# Charge and grease on one small face: designing a binder for an MmcQ/YjbR family protein

The target is an MmcQ/YjbR family DNA-binding protein from bacteria, and the site chosen on it poses a mixed chemical problem. Greasy and aromatic side chains sit among several positive charges, with a flexible-looking loop alongside. A binder has to bury the first, answer the second and still fit the third.

Structures and outcomes alike are computed: a model judges predicted interfaces, and nothing here has been measured.

Target sequence: HPFGEGWDVYRVKDKVFCLLSHPETNPQRVPMVIVKALPEEGARLRERYAEITPGYHMNKVHWNSIVSGPGITPELLKDLITDSYLAV

Starting binder sequence: MSERIRRIARRFRRLSRRKRKRFLKRLVEAAKRAGPGDARDLLELKDAIAAEDFEPDDEDDEVFALLIKYGAGAGLSEEELERILREVEAE

Predicted starting complex, target first:
């Protein structure tokens, strides 16, 4: 799978709020979602969930990467994407 | 991360805000034109730049997203990255 083609960028009001990757285009080798959050909320998420790390190749203060894992329910993922959508 | 990439990142940080945005846009254009190749240098440079920006605006986020989309497989050498920087510095 060619690099560059494995990333989708999502916008609302011409502002990026979410990036999605194929496994082969990220260092985790699993599907990755990158979303925006307030710095303090992002820090709390990273402390609680091993699956959440500073944003891959984005501003690491506001952006967080989420990979699949036992701590990441569909409901949590949906909430984090929605929060990012509403924050921009 | 190579010493050359660290030096390019330090020089980027000394650019005016206008020139920093120009450099990033030129990186996106170079990534779009580059053939497939080793993207490690480009992505390391972008990470070094992103780590220093605590107050990015929406335009910065857009450019970083485009660098991920087009740069993740782009063969850009350190020489090319430095050449782009020198061109921007001279403007």
């Amino acid at each position: 799978h060619p690099f560059g083609e494995g990333w989708d960028v999502y916008r609302v009001k011409d502002k990026v709020f979410c990036l999605l990757s194929h496994p082969e285009t990220n260092p985790q080798r699993v599907p990755m979602v990158i979303v925006k959050a307030l710095p303090e909320e992002g820090a709390r998420l990273r402390e609680r969930y091993a699956e959440i790390t500073p944003g891959y190749h984005m501003n690491k203060v506001h952006w967080n990467s989420i990979v699949s894992g036992p701590g990441i329910t569909p409901e949590l993922l949906k909430d984090l994407i929605t929060d990012s959508y509403l924050a921009v | 991360m190579s010493e050359r990439i660290r030096r390019i990142a330090r020089r980027f940080r000394r650019l005016s805000r206008r020139k920093r945005k120009r450099f990033l846009k030129r990186l996106v254009e170079a990534a779009k034109r580059a053939g497939p190749g080793d993207a490690r240098d480009l992505l390391e440079l972008k990470d070094a730049i992103a780590a220093e920006d605590f107050e990015p605006d929406d335009e910065d986020d857009e450019v970083f997203a485009l660098l991920i989309k087009y740069g993740a497989g782009a063969g850009l050498s350190e020489e090319e990255l430095e050449r782009i920087l020198r061109e921007v510095e001279a403007e």

On the target, W7, V9, V16, L19 and W63 offer hydrophobic surface on strands, while R11, K15 and K36 supply positive charge. The loop from Y56 to K60 adds H57, M58 and N59. The 91-residue binder meets this site mostly with two helices. Helix 3 brings L43, K46 and D47 to the target's H57. Helix 4 lays A65 and I68 over the hydrophobic patch and points D58, D61 and E62 at the basic residues.

## K69T

The first candidate carries one mutation, K to T at position 69, on helix 4. In the starting design, the baseline for now, the K69 side chain hydrogen-bonds to the backbone of the target's W7.

K69T is likely a wash, so the baseline stays as it was. T69 is too short to replace the lysine's reach, but the binder's backbone here now hydrogen-bonds with the backbone of G4. One polar contact replacing another may be why little changes.

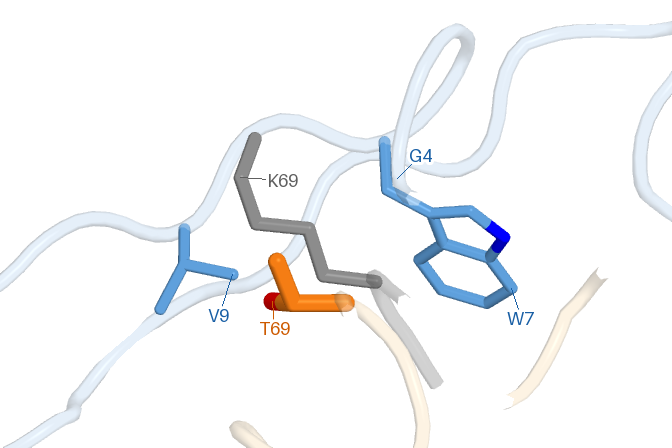
K69T, with the old side chain in gray, the new one in orange and the target's G4, W7 and V9 in blue. In every panel, a dashed line is a polar contact in that particular model; the text goes by what most predictions agree on, which may be fewer bonds.

## I68Y and A72L

Two mutations come together: I to Y at position 68 and A to L at position 72. Binder residue I68 packs against W7, L19, H57 and M58 of the target. A72, in the loop after helix 4, only grazes W7.

The complex formed by the target and the binder bearing I68Y and A72L is likely looser than with the baseline, which is kept. The model can't settle on a placement for either new side chain, so the new contacts are unknown. Both are larger than what they replace, and crowding is a reasonable suspicion, though the pair can't be split.

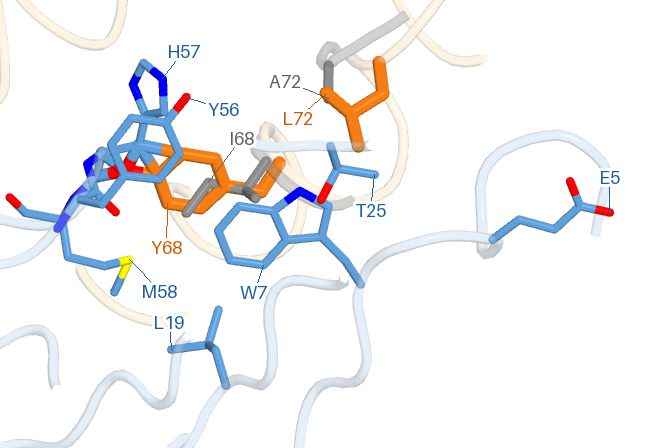
I68Y and A72L near the target's W7, L19, H57 and M58.

## E62Q and A65M

This candidate pairs E to Q at position 62 with A to M at position 65, both on helix 4. E62 forms a salt bridge with the target's R11 and packs on V16. A65 nestles against V9, V16, L19 and M58.

Consider E62Q with A65M, which is predicted to worsen binding; the baseline holds. Neither new side chain is placed with confidence. Glutamine is neutral and can't keep the salt bridge, while methionine needs more room than alanine. Either change could be responsible.

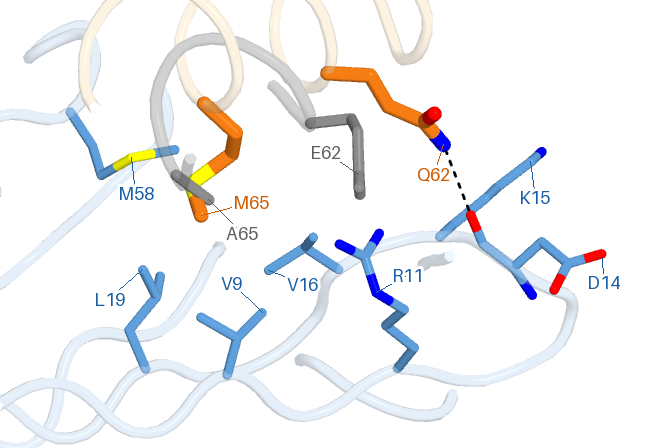
E62Q and A65M beside the target's R11, V16, L19 and M58.

## E62L

Here position 62 changes alone, from E to L. The baseline residue is still the glutamate that pairs with R11 and rests on V16.

E62L is likely a setback, and it isn't carried forward. The pose of L62 is uncertain, but leucine has no charge to offer R11. Its greasy side chain, even with V16 nearby, apparently doesn't make up for that.

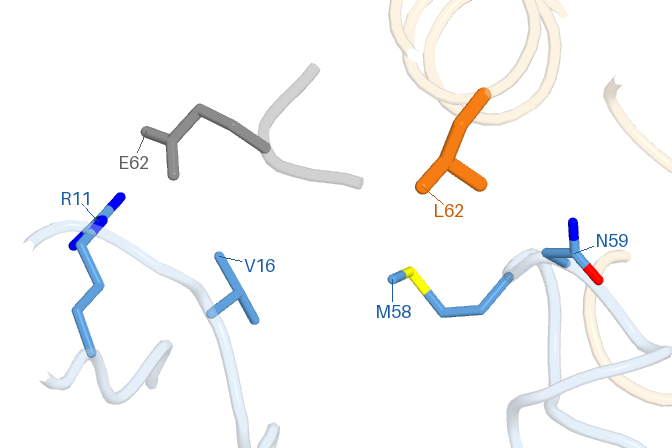
E62L laid onto the earlier design's pose, near the target's R11 and V16.

## L43F and I68V

Two mutations again: L to F at position 43 on helix 3, and I to V at position 68 on helix 4. L43 packs on the target's H57. I68 covers W7, L19, H57 and M58.

The complex formed by the target and the binder bearing L43F and I68V is likely tighter than with the baseline, and this candidate becomes the new baseline. F43 still packs on H57, now with an aromatic ring against an aromatic ring. V68, one carbon smaller, keeps W7, L19 and H57 but gives up M58. The ring pairing may help, though the two mutations aren't separated.

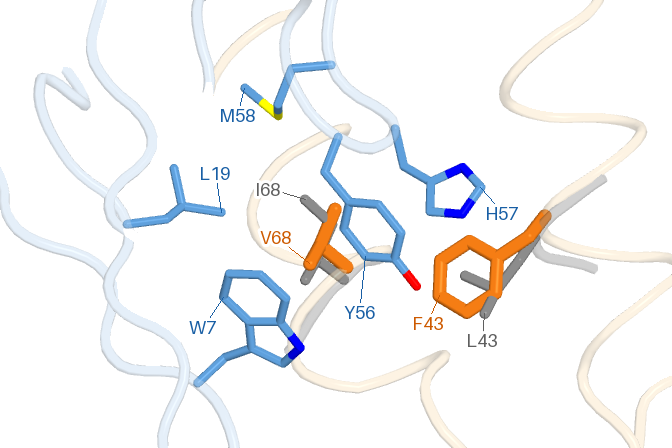
L43F and I68V with the target's W7, L19, H57 and M58.

## K46L

The mutation is K to L at position 46, on helix 3. K46 packs on the target's H57, and its side chain hydrogen-bonds to that residue's backbone.

Consider K46L, which is predicted to improve binding by a large margin; it becomes the new baseline. Surprisingly, L46 makes no steady contact with the target. The contacts therefore don't explain the gain. Removing a positive charge from a site already rich in them may contribute, but that is only an inference.

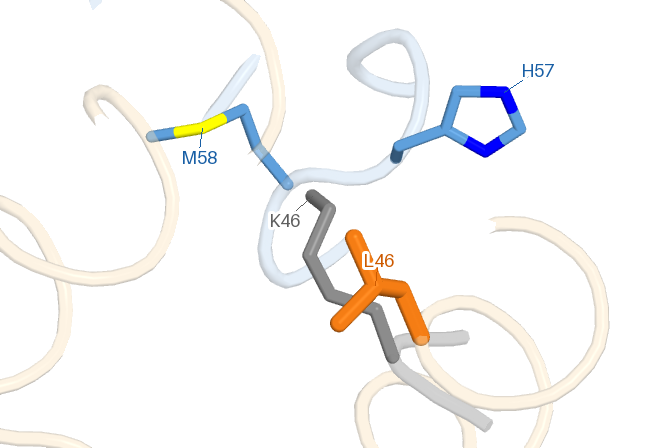
K46L near the target's H57 and M58.

## K32N, P36I and E62R

Three mutations arrive together: K to N at position 32, P to I at position 36, and E to R at position 62. K32 has no steady contact with the target. P36, in a loop, packs on the target's F3. E62 holds its salt bridge to R11 and its packing on V16.

K32N, P36I and E62R together are likely a severe setback, and the baseline stands. None of the three new residues has a trustworthy pose. R62 would put a positive charge where R11 had a negative partner, a plausible source of trouble, but the trio hides each mutation's share.

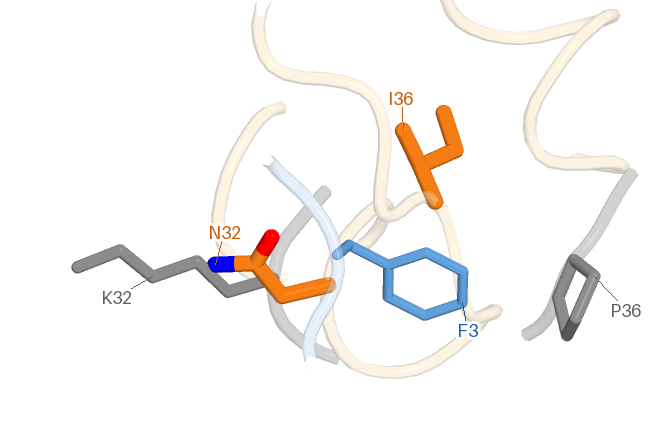
P36I and K32N laid onto the earlier design's pose, near the target's F3.

## D61I and K69L

This candidate combines D to I at position 61 with K to L at position 69. D61 forms a salt bridge with the target's K36, hydrogen-bonds to N59 and W63, and packs on W63. K69 now hydrogen-bonds to the backbone of both G4 and W7, and packs on G4, W7 and V9.

The complex formed by the target and the binder bearing D61I and K69L is likely far looser than with the baseline, which remains in place. The new side chains aren't confidently positioned. Both replacements are hydrophobic and can't make the polar contacts of the originals, a likely cost that can't be divided between them.

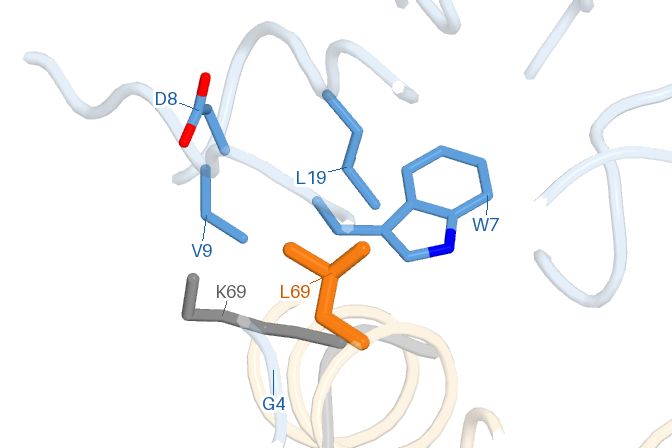
K69L laid onto the earlier design's pose, near the target's G4, W7 and V9.

## V63Y, Y70F and L76I

Three mutations: V to Y at position 63, Y to F at position 70, and L to I at position 76. Only Y70 has a steady contact beforehand, packing on the target's G4.

Consider V63Y, Y70F and L76I together, which are predicted to improve binding; the trio joins the baseline. F70 still packs on G4, while Y63 and I76 remain without steady target contact. Elsewhere, the binder's backbone gains hydrogen bonds, from A50 to the backbone of K60 and from F54 to N59. Which mutation deserves the credit is unknown.

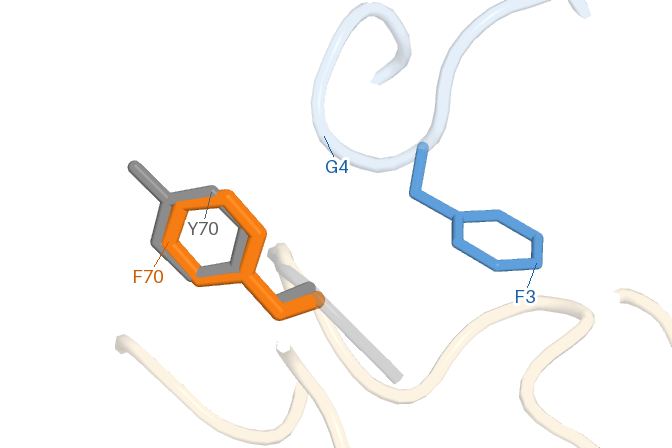
Y70F beside the target's F3 and G4.

## D47E

The mutation is D to E at position 47, on helix 3. D47 hydrogen-bonds to and packs on the target's H57, and forms a salt bridge with K60.

D47E is likely a setback, so the aspartate stays. E47 keeps all of those contacts, and D61 even gains a hydrogen bond to N59. However, the backbone hydrogen bonds from A50 to K60 and from F54 to N59 disappear. The longer side chain may hold the loop slightly out of place.

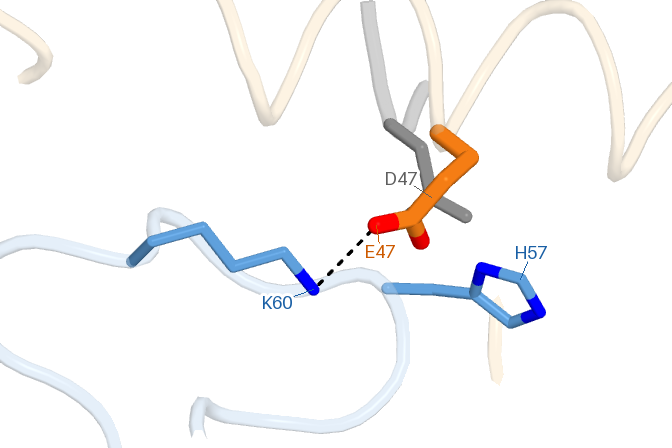
D47E facing the target's H57 and K60.

## F70Q

One mutation, F to Q at position 70, near the end of helix 4. F70 packs on the target's G4.

The complex formed by the target and the binder bearing F70Q is likely far looser than with the baseline, and F70 is retained. Q70 has no steady target contact, and A65 loses its packing on V9. A polar chain probably can't replace the flat, greasy ring.

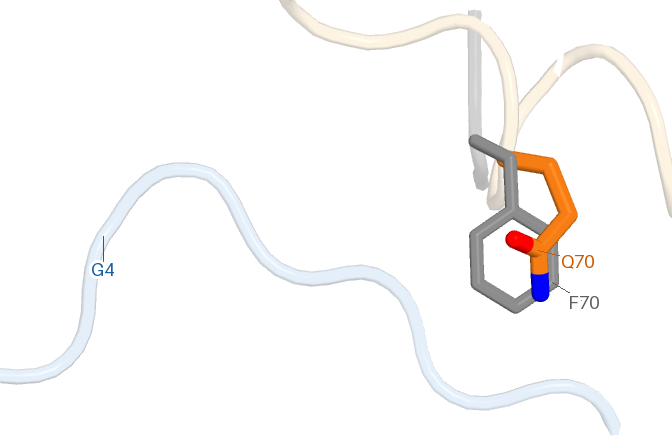
F70Q near the target's G4.

## A74P

The mutation is A to P at position 74, in the loop after helix 4. A74 makes only marginal contact with the target's F3.

Consider A74P, which is predicted to worsen binding; it is dropped. P74 touches F3 just as lightly, and F70 newly packs there, yet the backbone hydrogen bonds from A50 and F54 are lost. Proline's rigidity may disturb the loop, though the local contacts don't show it.

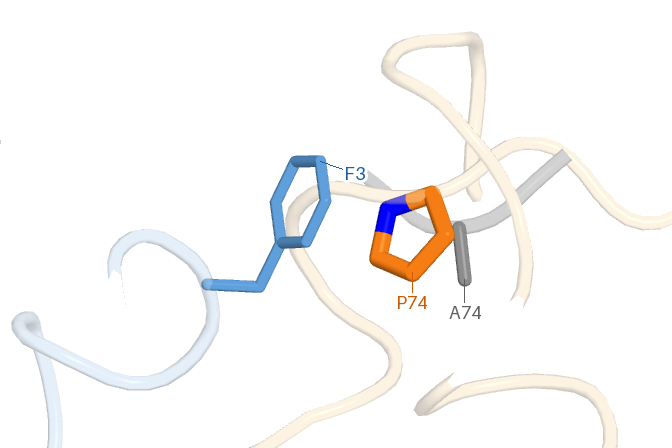
A74P beside the target's F3.

## D61Y

Position 61 changes alone, from D to Y. D61 pairs with the target's K36, and both hydrogen-bonds to and packs on W63.

D61Y is likely a severe setback, and the baseline is unchanged. The model is unsure where Y61 goes. Tyrosine is bulkier and lacks the negative charge that answered K36, which probably matters most.

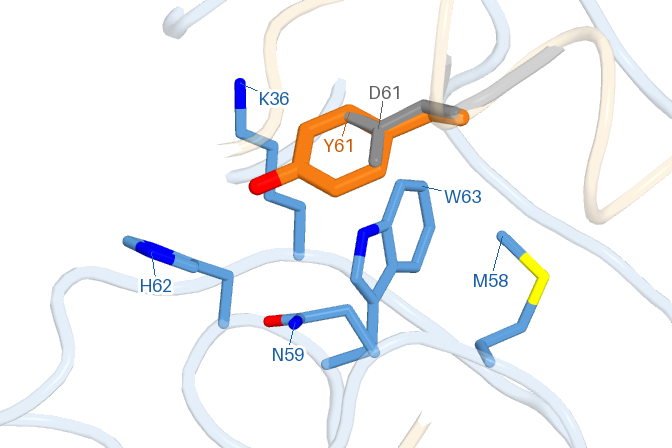
D61Y near the target's K36, N59 and W63.

## D61I and L66D

Two mutations: D to I at position 61 and L to D at position 66. D61 has the same role as before, and L66 skims the target's R11.

The complex formed by the target and the binder bearing D61I and L66D is likely far looser than with the baseline, which is kept. I61 still packs on W63 but loses the salt bridge and the hydrogen bond. D66 touches R11 no more firmly than leucine did. The missing charge at 61 is a likely contributor, but the pair stays entangled.

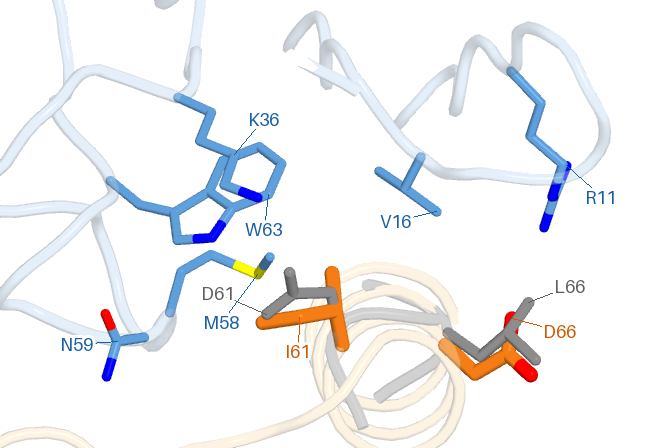
D61I and L66D around the target's R11, K36 and W63.

## A34L and V68I

This candidate joins A to L at position 34 with V to I at position 68. A34 lightly touches the target's F3. V68 packs on W7, L19, Y56 and H57.

Consider A34L with V68I, which is predicted to worsen binding; neither is kept. I68 regains M58 but gives up Y56, and L34 has no steady contact. A50 also loses its backbone hydrogen bond with K60. Extra bulk may be poorly tolerated, but the culprit isn't isolated.

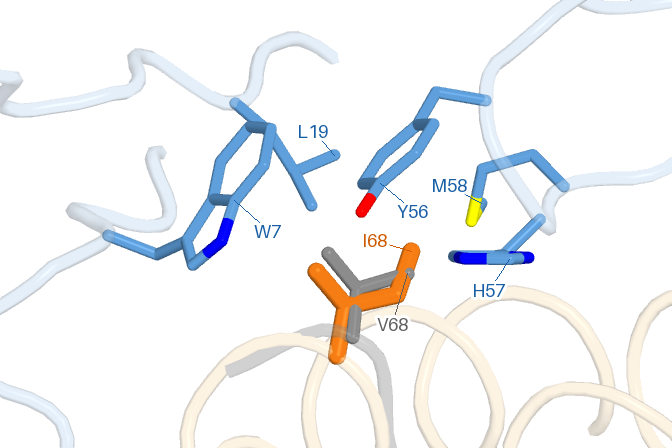
V68I among the target's W7, L19, Y56, H57 and M58.

## F43L and A74P

Two mutations: F to L at position 43 and A to P at position 74. F43 packs on the target's H57, and A74 barely meets F3.

F43L with A74P is likely a setback, so the baseline stands. L43 still packs on H57, and L46 now does too. Leucine gives up the aromatic ring, but A74P was already predicted to be unfavorable alone, so the cost of F43L remains unclear.

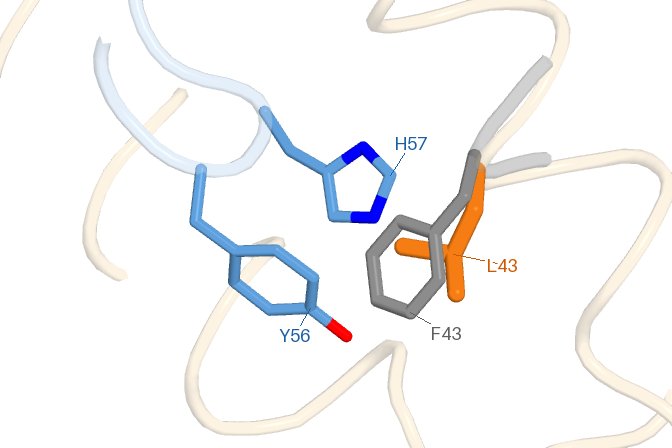
F43L against the target's Y56 and H57.

## The design that leads

The overall best is the candidate that added V63Y, Y70F and L76I to the earlier L43F, I68V and K46L. It is predicted to bind far better than the starting design.

Final binder sequence: MSERIRRIARRFRRLSRRKRKRFLKRLVEAAKRAGPGDARDLFELLDAIAAEDFEPDDEDDEYFALLVKFGAGAGISEEELERILREVEAE

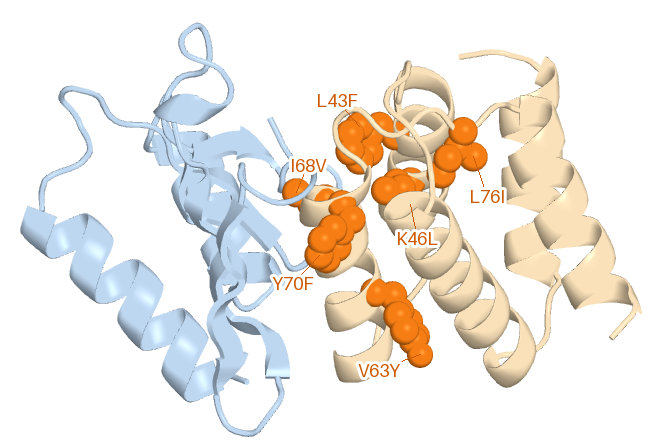
The whole final complex, with the target in pale blue, the binder in pale orange and the side chains that differ from the start as orange spheres.

## What this target wants from a binder

The predictions favor acids on helix 4 facing the target's basic residues. Position 61 wants aspartate for K36 and W63: tyrosine alone fares far worse, as do both pairs containing isoleucine. Position 62 wants glutamate for R11. Leucine alone is worse there, and glutamine and arginine fail in company. D58, which pairs with K15 and K36, looks valuable but is untested.

Between those charges, the site favors compact hydrophobic residues. A65 and V68 cover the patch around W7 and L19, and every candidate with something larger at either position fares worse, though always alongside another mutation. Position 70 wants an aromatic ring against G4, not a polar chain; phenylalanine's edge over tyrosine isn't isolated.

On helix 3, aspartate at 47 is favored over glutamate for H57 and K60. Leucine at 46 is strongly favored over lysine, for reasons the contacts don't reveal. Phenylalanine at 43 suits H57, but its advantage over leucine is never tested alone.

Position 69 is more forgiving: threonine matched lysine in the starting design, while leucine was tried only beside a damaging change at 61. Avoid stripping acids from the basic patch, adding bulk over the hydrophobic one, or putting proline at 74.